# A nanobody against a HigA family antitoxin

The surface this nanobody covers is a largely nonpolar patch of helices and adjoining loops on its target, a HigA family addiction module antitoxin from Enterobacteriaceae. All structures and effects on binding described here are computed, and none has been tested experimentally.

Target sequence: MTQTDLATHTGWTRKHVIQLCRARVPVTVDSAFILAAATRTDPEYWLGLQSAVDLWDAEYDEALRSRLGQVRPLAA

Starting nanobody: QVQLVESGGGLVQPGGSLRLSCAASGSSSHRVLYGWYRQAPGKQRELVAHILGDSVINYADSVKGRFTISRDNAKNTVYLQMNSLKPEDTAVYYCNEQRLTSVLSVLFGPDDDQSWGQGTQVTVSS

Predicted starting complex, target first:
Amino acid sequence: MTQTDLATHTGWTRKHVIQLCRARVPVTVDSAFILAAATRTDPEYWLGLQSAVDLWDAEYDEALRSRLGQVRPLAA
Amino acid sequence: QVQLVESGGGLVQPGGSLRLSCAASGSSSHRVLYGWYRQAPGKQRELVAHILGDSVINYADSVKGRFTISRDNAKNTVYLQMNSLKPEDTAVYYCNEQRLTSVLSVLFGPDDDQSWGQGTQVTVSS
């Protein structure tokens, strides 16, 4: 399967497919449903993968780490 | 890439069951996607199942309801329980890992030469 094939089956532009493949834009809920329909999978699968990527990126985000140092847990 | 070791293949009759195991040589992260793939003679390697963590799971249509992928993080091992086996399931089965840099990278699969193991033969015949 090529990026052009994916664009054809989803109705996305080649530019949008390239942006998704390069992680320039996230897989949104709408995109997850479109991907699920094109691949005969569930939208939850695609959103789960996007969540994993986002958590990976957040682990290496120094601004977020600094901000989290200021957060206090809620009282039990 | 981690060197992966597959085991558990064999000869079974139609309707039978097998459990495949995949042991990685290093620690795995919750952000590493594990997959089982298979290749029949003269055919391209195809995806059977993916697992990320212990809950983000996908199956090929041809195996849904018959195969179950699971992961034991303490043993760094991924399993494929294969039930109701059919002759069409005959293939060499491979385990692979893929670090997710892009969600859509799962559609294009791992490179041919990188983290593929030797595979384990599954033969389903009368």

Numbering runs sequentially along each chain, without an antibody scheme. At the start, the binder's CDR3 lies across target L6, L20, C21, W46 and L49, its CDR2 covers target Y45 through A52, and its CDR1 reaches target W56. Each mutant is compared with the parent sequence, the best design up to that point.

## R to Y at position 31, L to N at position 104

This mutant is far less likely to bind, by the model. In CDR1, Y31 keeps the arginine's contacts with target L55 and W56 and adds A52 and E59. In CDR3, N104 retains target C21 but loses L6 and L20, while binder V103 loses much of its footing. An amide among leucines is a plausible culprit, though the changes are not separated.

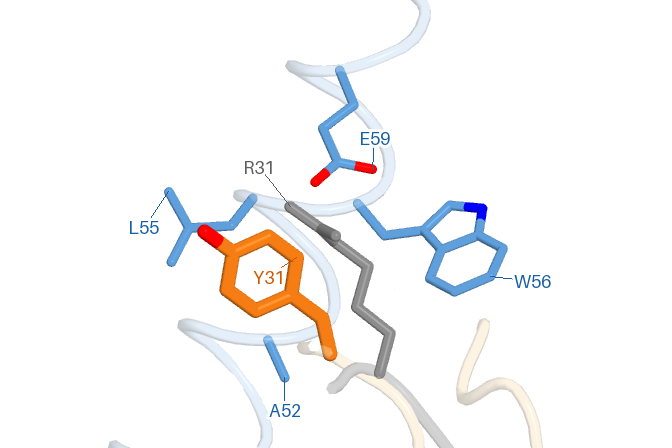
R to Y at position 31 beside target A52, L55, W56 and E59, with the old side chain gray, the new one orange and target residues blue. Dashes in these pictures mark polar contacts in a single prediction; a bond that most other predictions lack is treated as absent in the text.

## L to F at position 33, L to R at position 107

The pair is predicted to be strongly deleterious. F33 rests against target L49, which the leucine only grazed. R107, however, gives up target M1, L6 and W46 for T39, and binder CDR2 loses contacts too. A charged side chain probably suits this greasy site poorly.

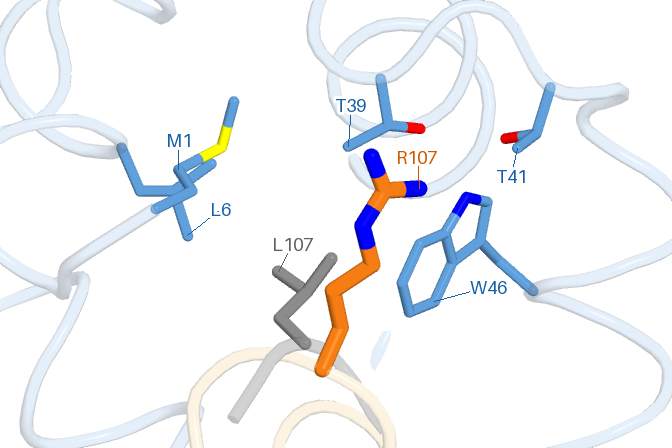
L to R at position 107, with target M1, L6, T39, T41 and W46.

## V to P at position 106

Proline here is predicted to stabilize the complex, and the mutant becomes the parent sequence. The valine leaned on target W46 and L49, whereas P106 only brushes Y45 and L49, so local packing does not explain the gain. Proline restricts the backbone and may favor a useful CDR3 shape. Elsewhere, binder H30 meets target W56, and binder R31 forms a salt bridge with target D57.

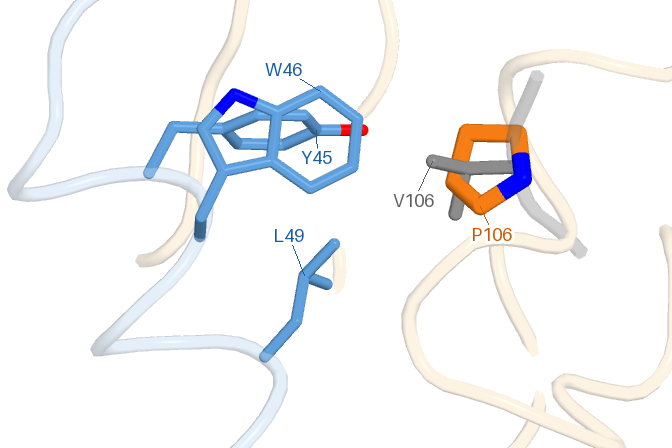
V to P at position 106, with target Y45, W46 and L49.

## V to I at position 103, L to F at position 107

Together these are predicted to destabilize the complex severely. I103 keeps target V27, L49 and Q50 and adds W46. F107 keeps target T39 and W46 but trades L6 for M1. Both side chains are larger and still nonpolar, so crowding is a possible explanation.

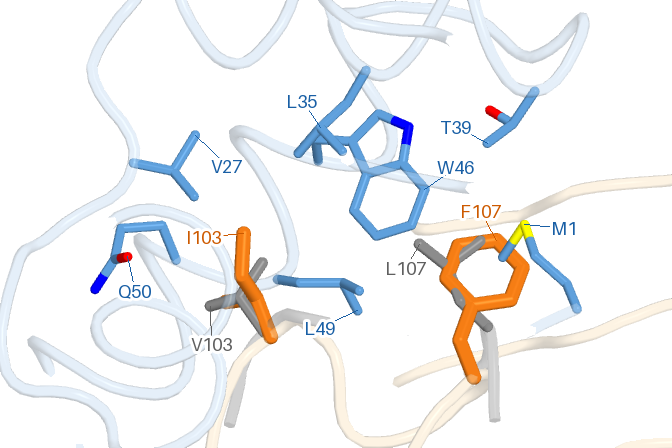
V to I at position 103 and L to F at position 107, with target M1, V27, T39, W46, L49 and Q50.

## S to Y at position 29, V to I at position 103

The model rates this mutant less likely to bind. S29 grazed target W56, and Y29 finds no lasting partner. I103 again broadens its reach, adding target W46 and V53. Either change could be responsible, but the wider contact at 103 brings no net benefit.

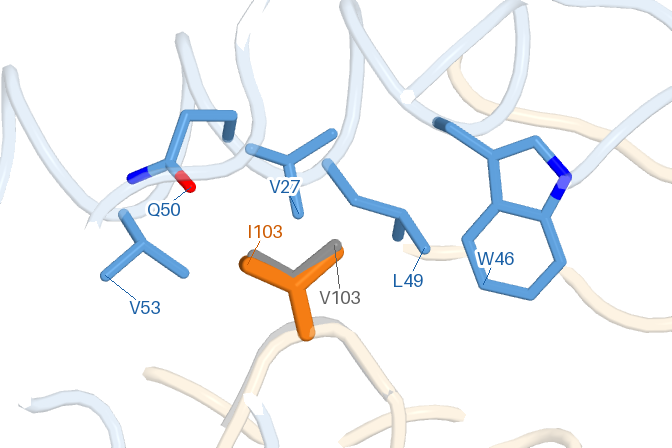
V to I at position 103, with target V27, W46, L49, Q50 and V53.

## V to L at position 56, L to V at position 104

This exchange is predicted to be deleterious. In CDR2, L56 stays on target G48 and L49 but loses Y45. The shorter V104 keeps target L20 and C21 and swaps L6 for L35. Both positions remain hydrophobic, which suggests that shape matters at one or both.

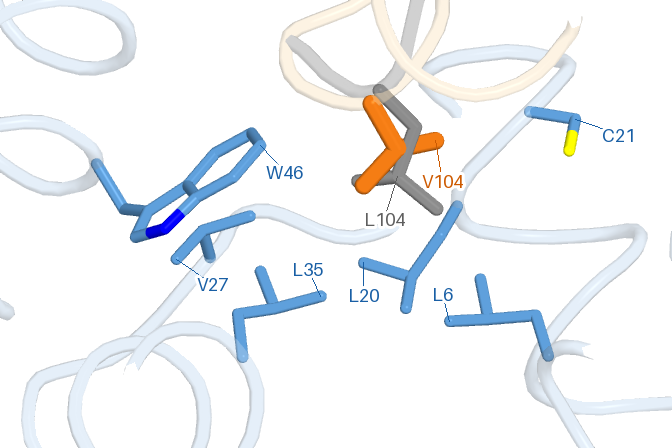
L to V at position 104, with target L6, L20, C21 and L35.

## S to M at position 102

Methionine is predicted to destabilize the complex. The serine both touches target C21 and hydrogen-bonds to its backbone, while M102 keeps only the touch, and neighboring binder L104 loses C21. Because this change stands alone, it argues that a small hydrogen-bonding side chain serves better here than nonpolar bulk.

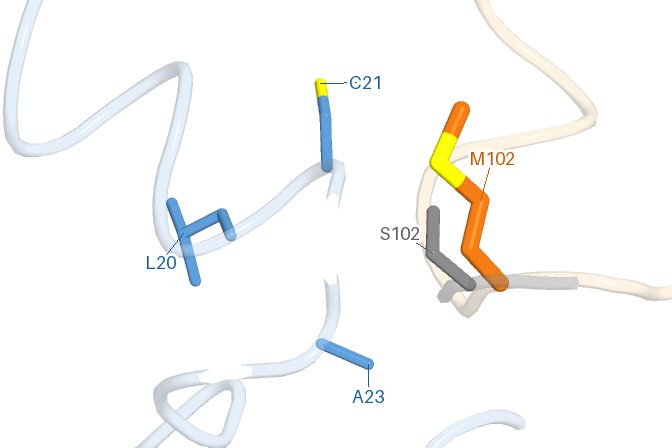
S to M at position 102, with target L20, C21 and A23.

## N to H at position 58, L to F at position 107

With these changes the nanobody is less likely to bind, by the model. H58 keeps target Y45 and adds T41. F107 holds target W46 and gains M1 but loses L6 and T39. Both phenylalanine mutants thus lose L6 from this position, hinting that a flat ring fits less well than leucine, although neither isolates the change.

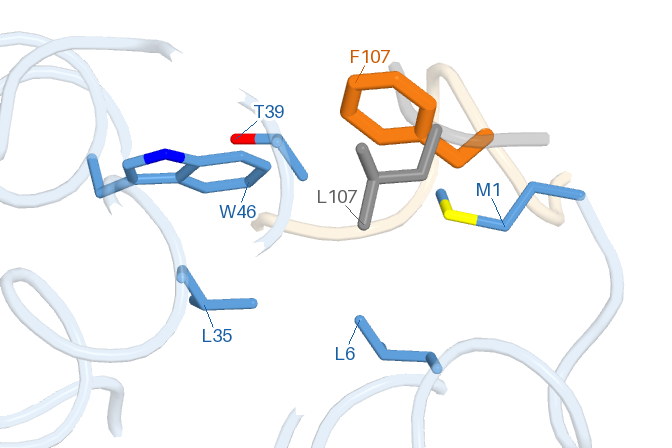
L to F at position 107, with target M1, L6, T39 and W46.

## L to G at position 107

The predicted effect is strongly deleterious. Leucine bridges target L6, T39 and W46, whereas glycine makes only a glancing contact with M1. Next door, binder F108 loses target Q3 and C21. This single change marks L107 as a likely anchor, whose removal probably leaves a nonpolar gap and loosens the loop.

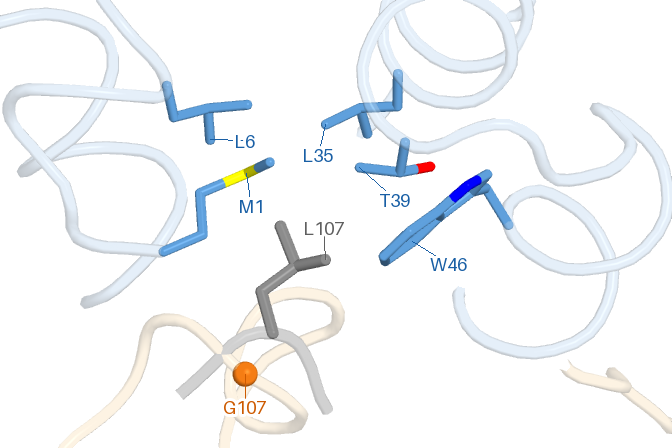
L to G at position 107, with target M1, L6, T39 and W46.

## V to N at position 56, S to D at position 102

This mutant is much less likely to bind, according to the model. Binder N56 only skims target Y45, G48 and L49, where valine sat firmly. D102 touches target C21 and A23 but lacks the backbone hydrogen bond. Aspartate normally cannot donate to a carbonyl as serine can, so both changes could contribute.

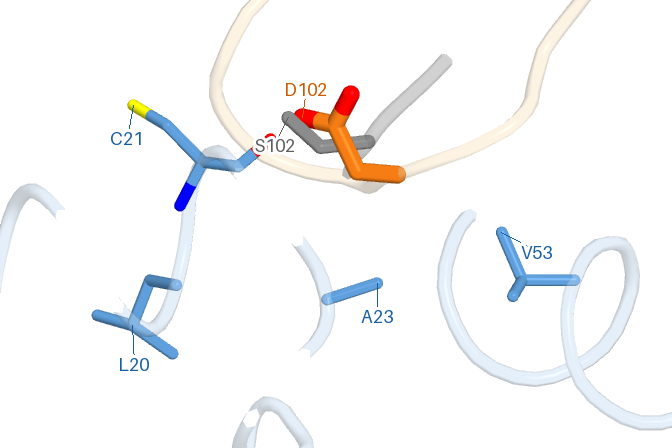
S to D at position 102, with target L20, C21 and A23.

## R to E at position 31, V to M at position 103

A large destabilization of the complex is predicted. E31 keeps target W56 but loses V53 and the salt bridge to D57, whose charge it now shares. M103 keeps target V27 but shifts from L49 and Q50 toward L35 and W46. Charge repulsion, an overlong side chain or both may be at work.

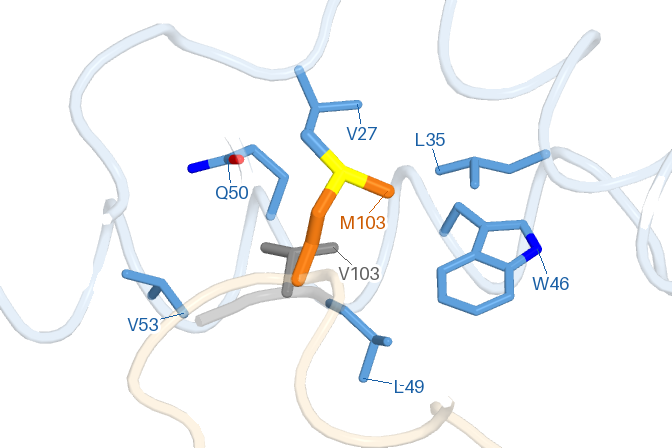
V to M at position 103, with target V27, L35, W46, L49 and Q50.

## S to G at position 102, P to V at position 106

The combination is predicted to be highly deleterious. G102 loses the hydrogen bond and makes only faint contact with target L20, C21 and A23. V106 recovers its original contacts with target W46 and L49, but these do not compensate. Adding glycine while removing proline may leave CDR3 too flexible.

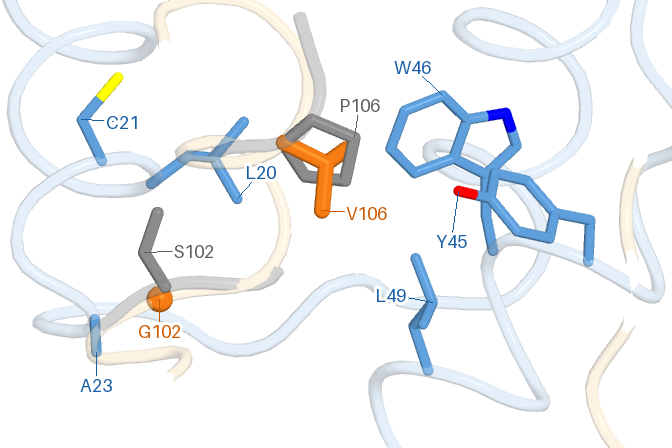
S to G at position 102 and P to V at position 106, with target L20, C21, A23, Y45, W46 and L49.

## S to G at position 102, L to E at position 104

By the model, this mutant is far less likely to bind. It has no reliable placement on the target, so its contacts cannot be read. The changes remove the hydroxyl beside target C21 and put a charge where leucine met target L6, L20 and C21, both plausible costs.

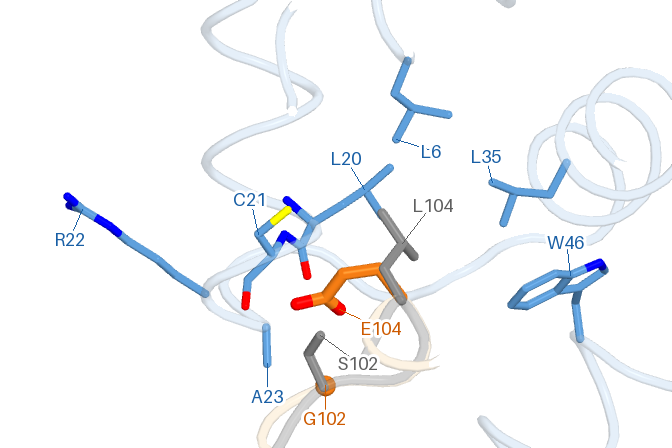
S to G at position 102 and L to E at position 104, with target L6, L20, C21 and A23.

## P to S at position 106

Serine is predicted to be deleterious. Like proline it brushes target Y45 and L49, and it also grazes W46, so the contacts offer little explanation. Proline now outperforms both a nonpolar and a polar alternative in single changes, which supports a role in shaping the backbone.

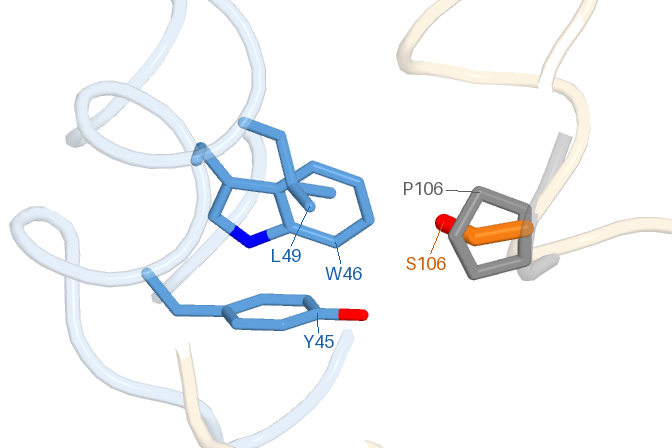
P to S at position 106, with target Y45, W46 and L49.

## S to F at position 102, L to Q at position 107

These changes are predicted to destabilize the complex greatly. F102 touches target C21 without the hydrogen bond, and Q107 keeps target W46 but loses L6 and T39. Both losses echo earlier single changes at these positions, and a salt bridge from binder framework D61 to target R40 does not offset them.

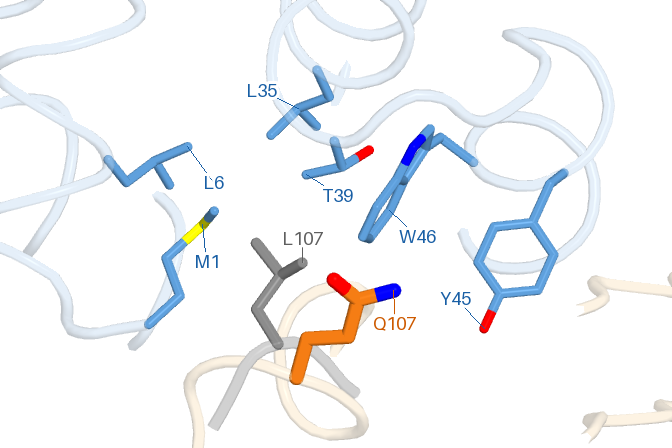
L to Q at position 107, with target L6, T39 and W46.

## V to P at position 103, G to P at position 109

The pair is predicted to be beneficial, and this mutant becomes the parent sequence. P103 keeps target V27, L49 and Q50 and adds V53. Position 109 has no persistent target contact before or after. Binder S102 gains a hydrogen bond to the backbone of target L20, while binder R31 loses its salt bridge and L107 loses target T39. A stiffer CDR3 may explain the gain, but neither proline can be credited alone.

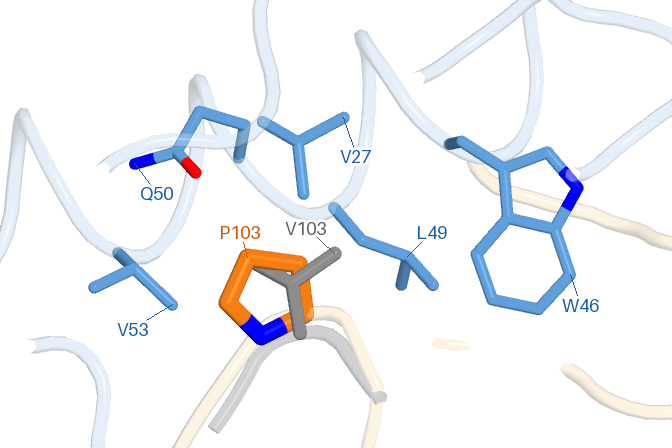
V to P at position 103, with target V27, L49, Q50 and V53.

## R to P at position 31, S to I at position 105

The model finds this mutant more likely to bind, and both changes are kept. P31 lies against target W56 as the arginine did, and the backbone of binder S29 now hydrogen-bonds to W56. Neither serine nor isoleucine at 105 stays in contact with the target. Proline may position CDR1 for the new bond, but an indirect effect of I105 is also possible.

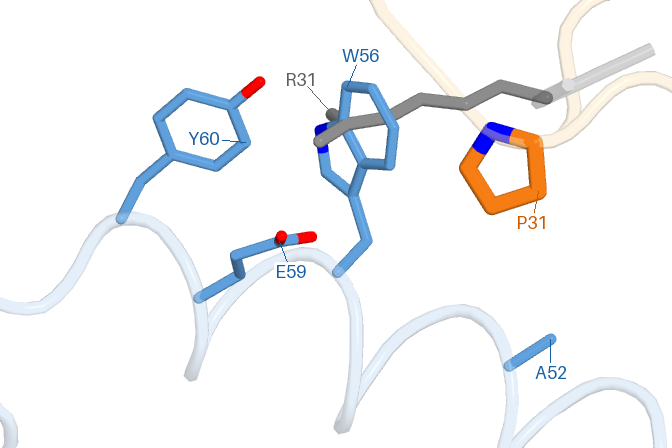
R to P at position 31, with target A52, W56, E59 and Y60.

## The resulting design

The best design carries P31, P103, I105, P106 and P109. It is far more likely to bind than the starting nanobody, by the model, and its interface is predicted with confidence.

Final sequence: QVQLVESGGGLVQPGGSLRLSCAASGSSSHPVLYGWYRQAPGKQRELVAHILGDSVINYADSVKGRFTISRDNAKNTVYLQMNSLKPEDTAVYYCNEQRLTSPLIPLFPPDDDQSWGQGTQVTVSS

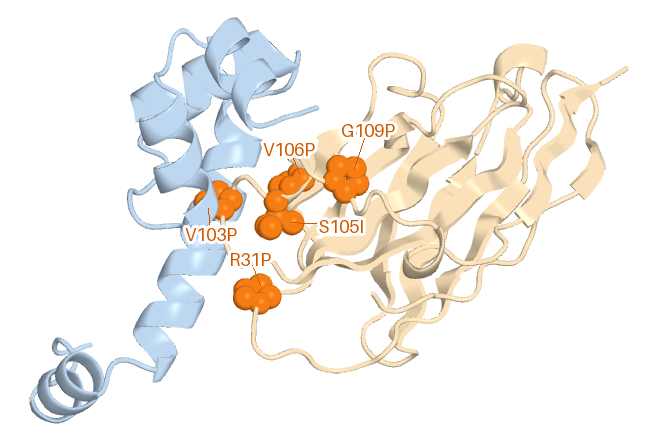
The whole final complex, with the target pale blue, the binder pale orange and the side chains that differ from the start as orange spheres.

## What this target wants from a binder

The predictions favor a nonpolar CDR3 with a restrained backbone. Binder L107 against target M1, L6 and W46 is the clearest anchor, accompanied by binder L104 on target L20 and C21 and the untested binder F108 on target T2, Q3 and C21. Position 102 prefers serine, which hydrogen-bonds to the target backbone at L20 and C21. Proline is favored at 106 and, as part of paired changes, at 103, 109 and 31.

In CDR2, the modeled interface keeps binder V56 on target Y45, G48 and L49, binder L52 on target L49 and A52, and a hydrogen bond from binder H50 to target Y45. Binder residues 29 to 31 gather around target W56 and need no salt bridge there.

The predictions argue against replacing S102 or removing the side chain at 107. With less certainty, since these changes came in pairs, they disfavor polar or charged residues at 56, 104 and 107, an aromatic ring at 107, and longer side chains at 103. Extra contacts alone are a poor guide, as many mutants gain some and are still less likely to bind, by the model.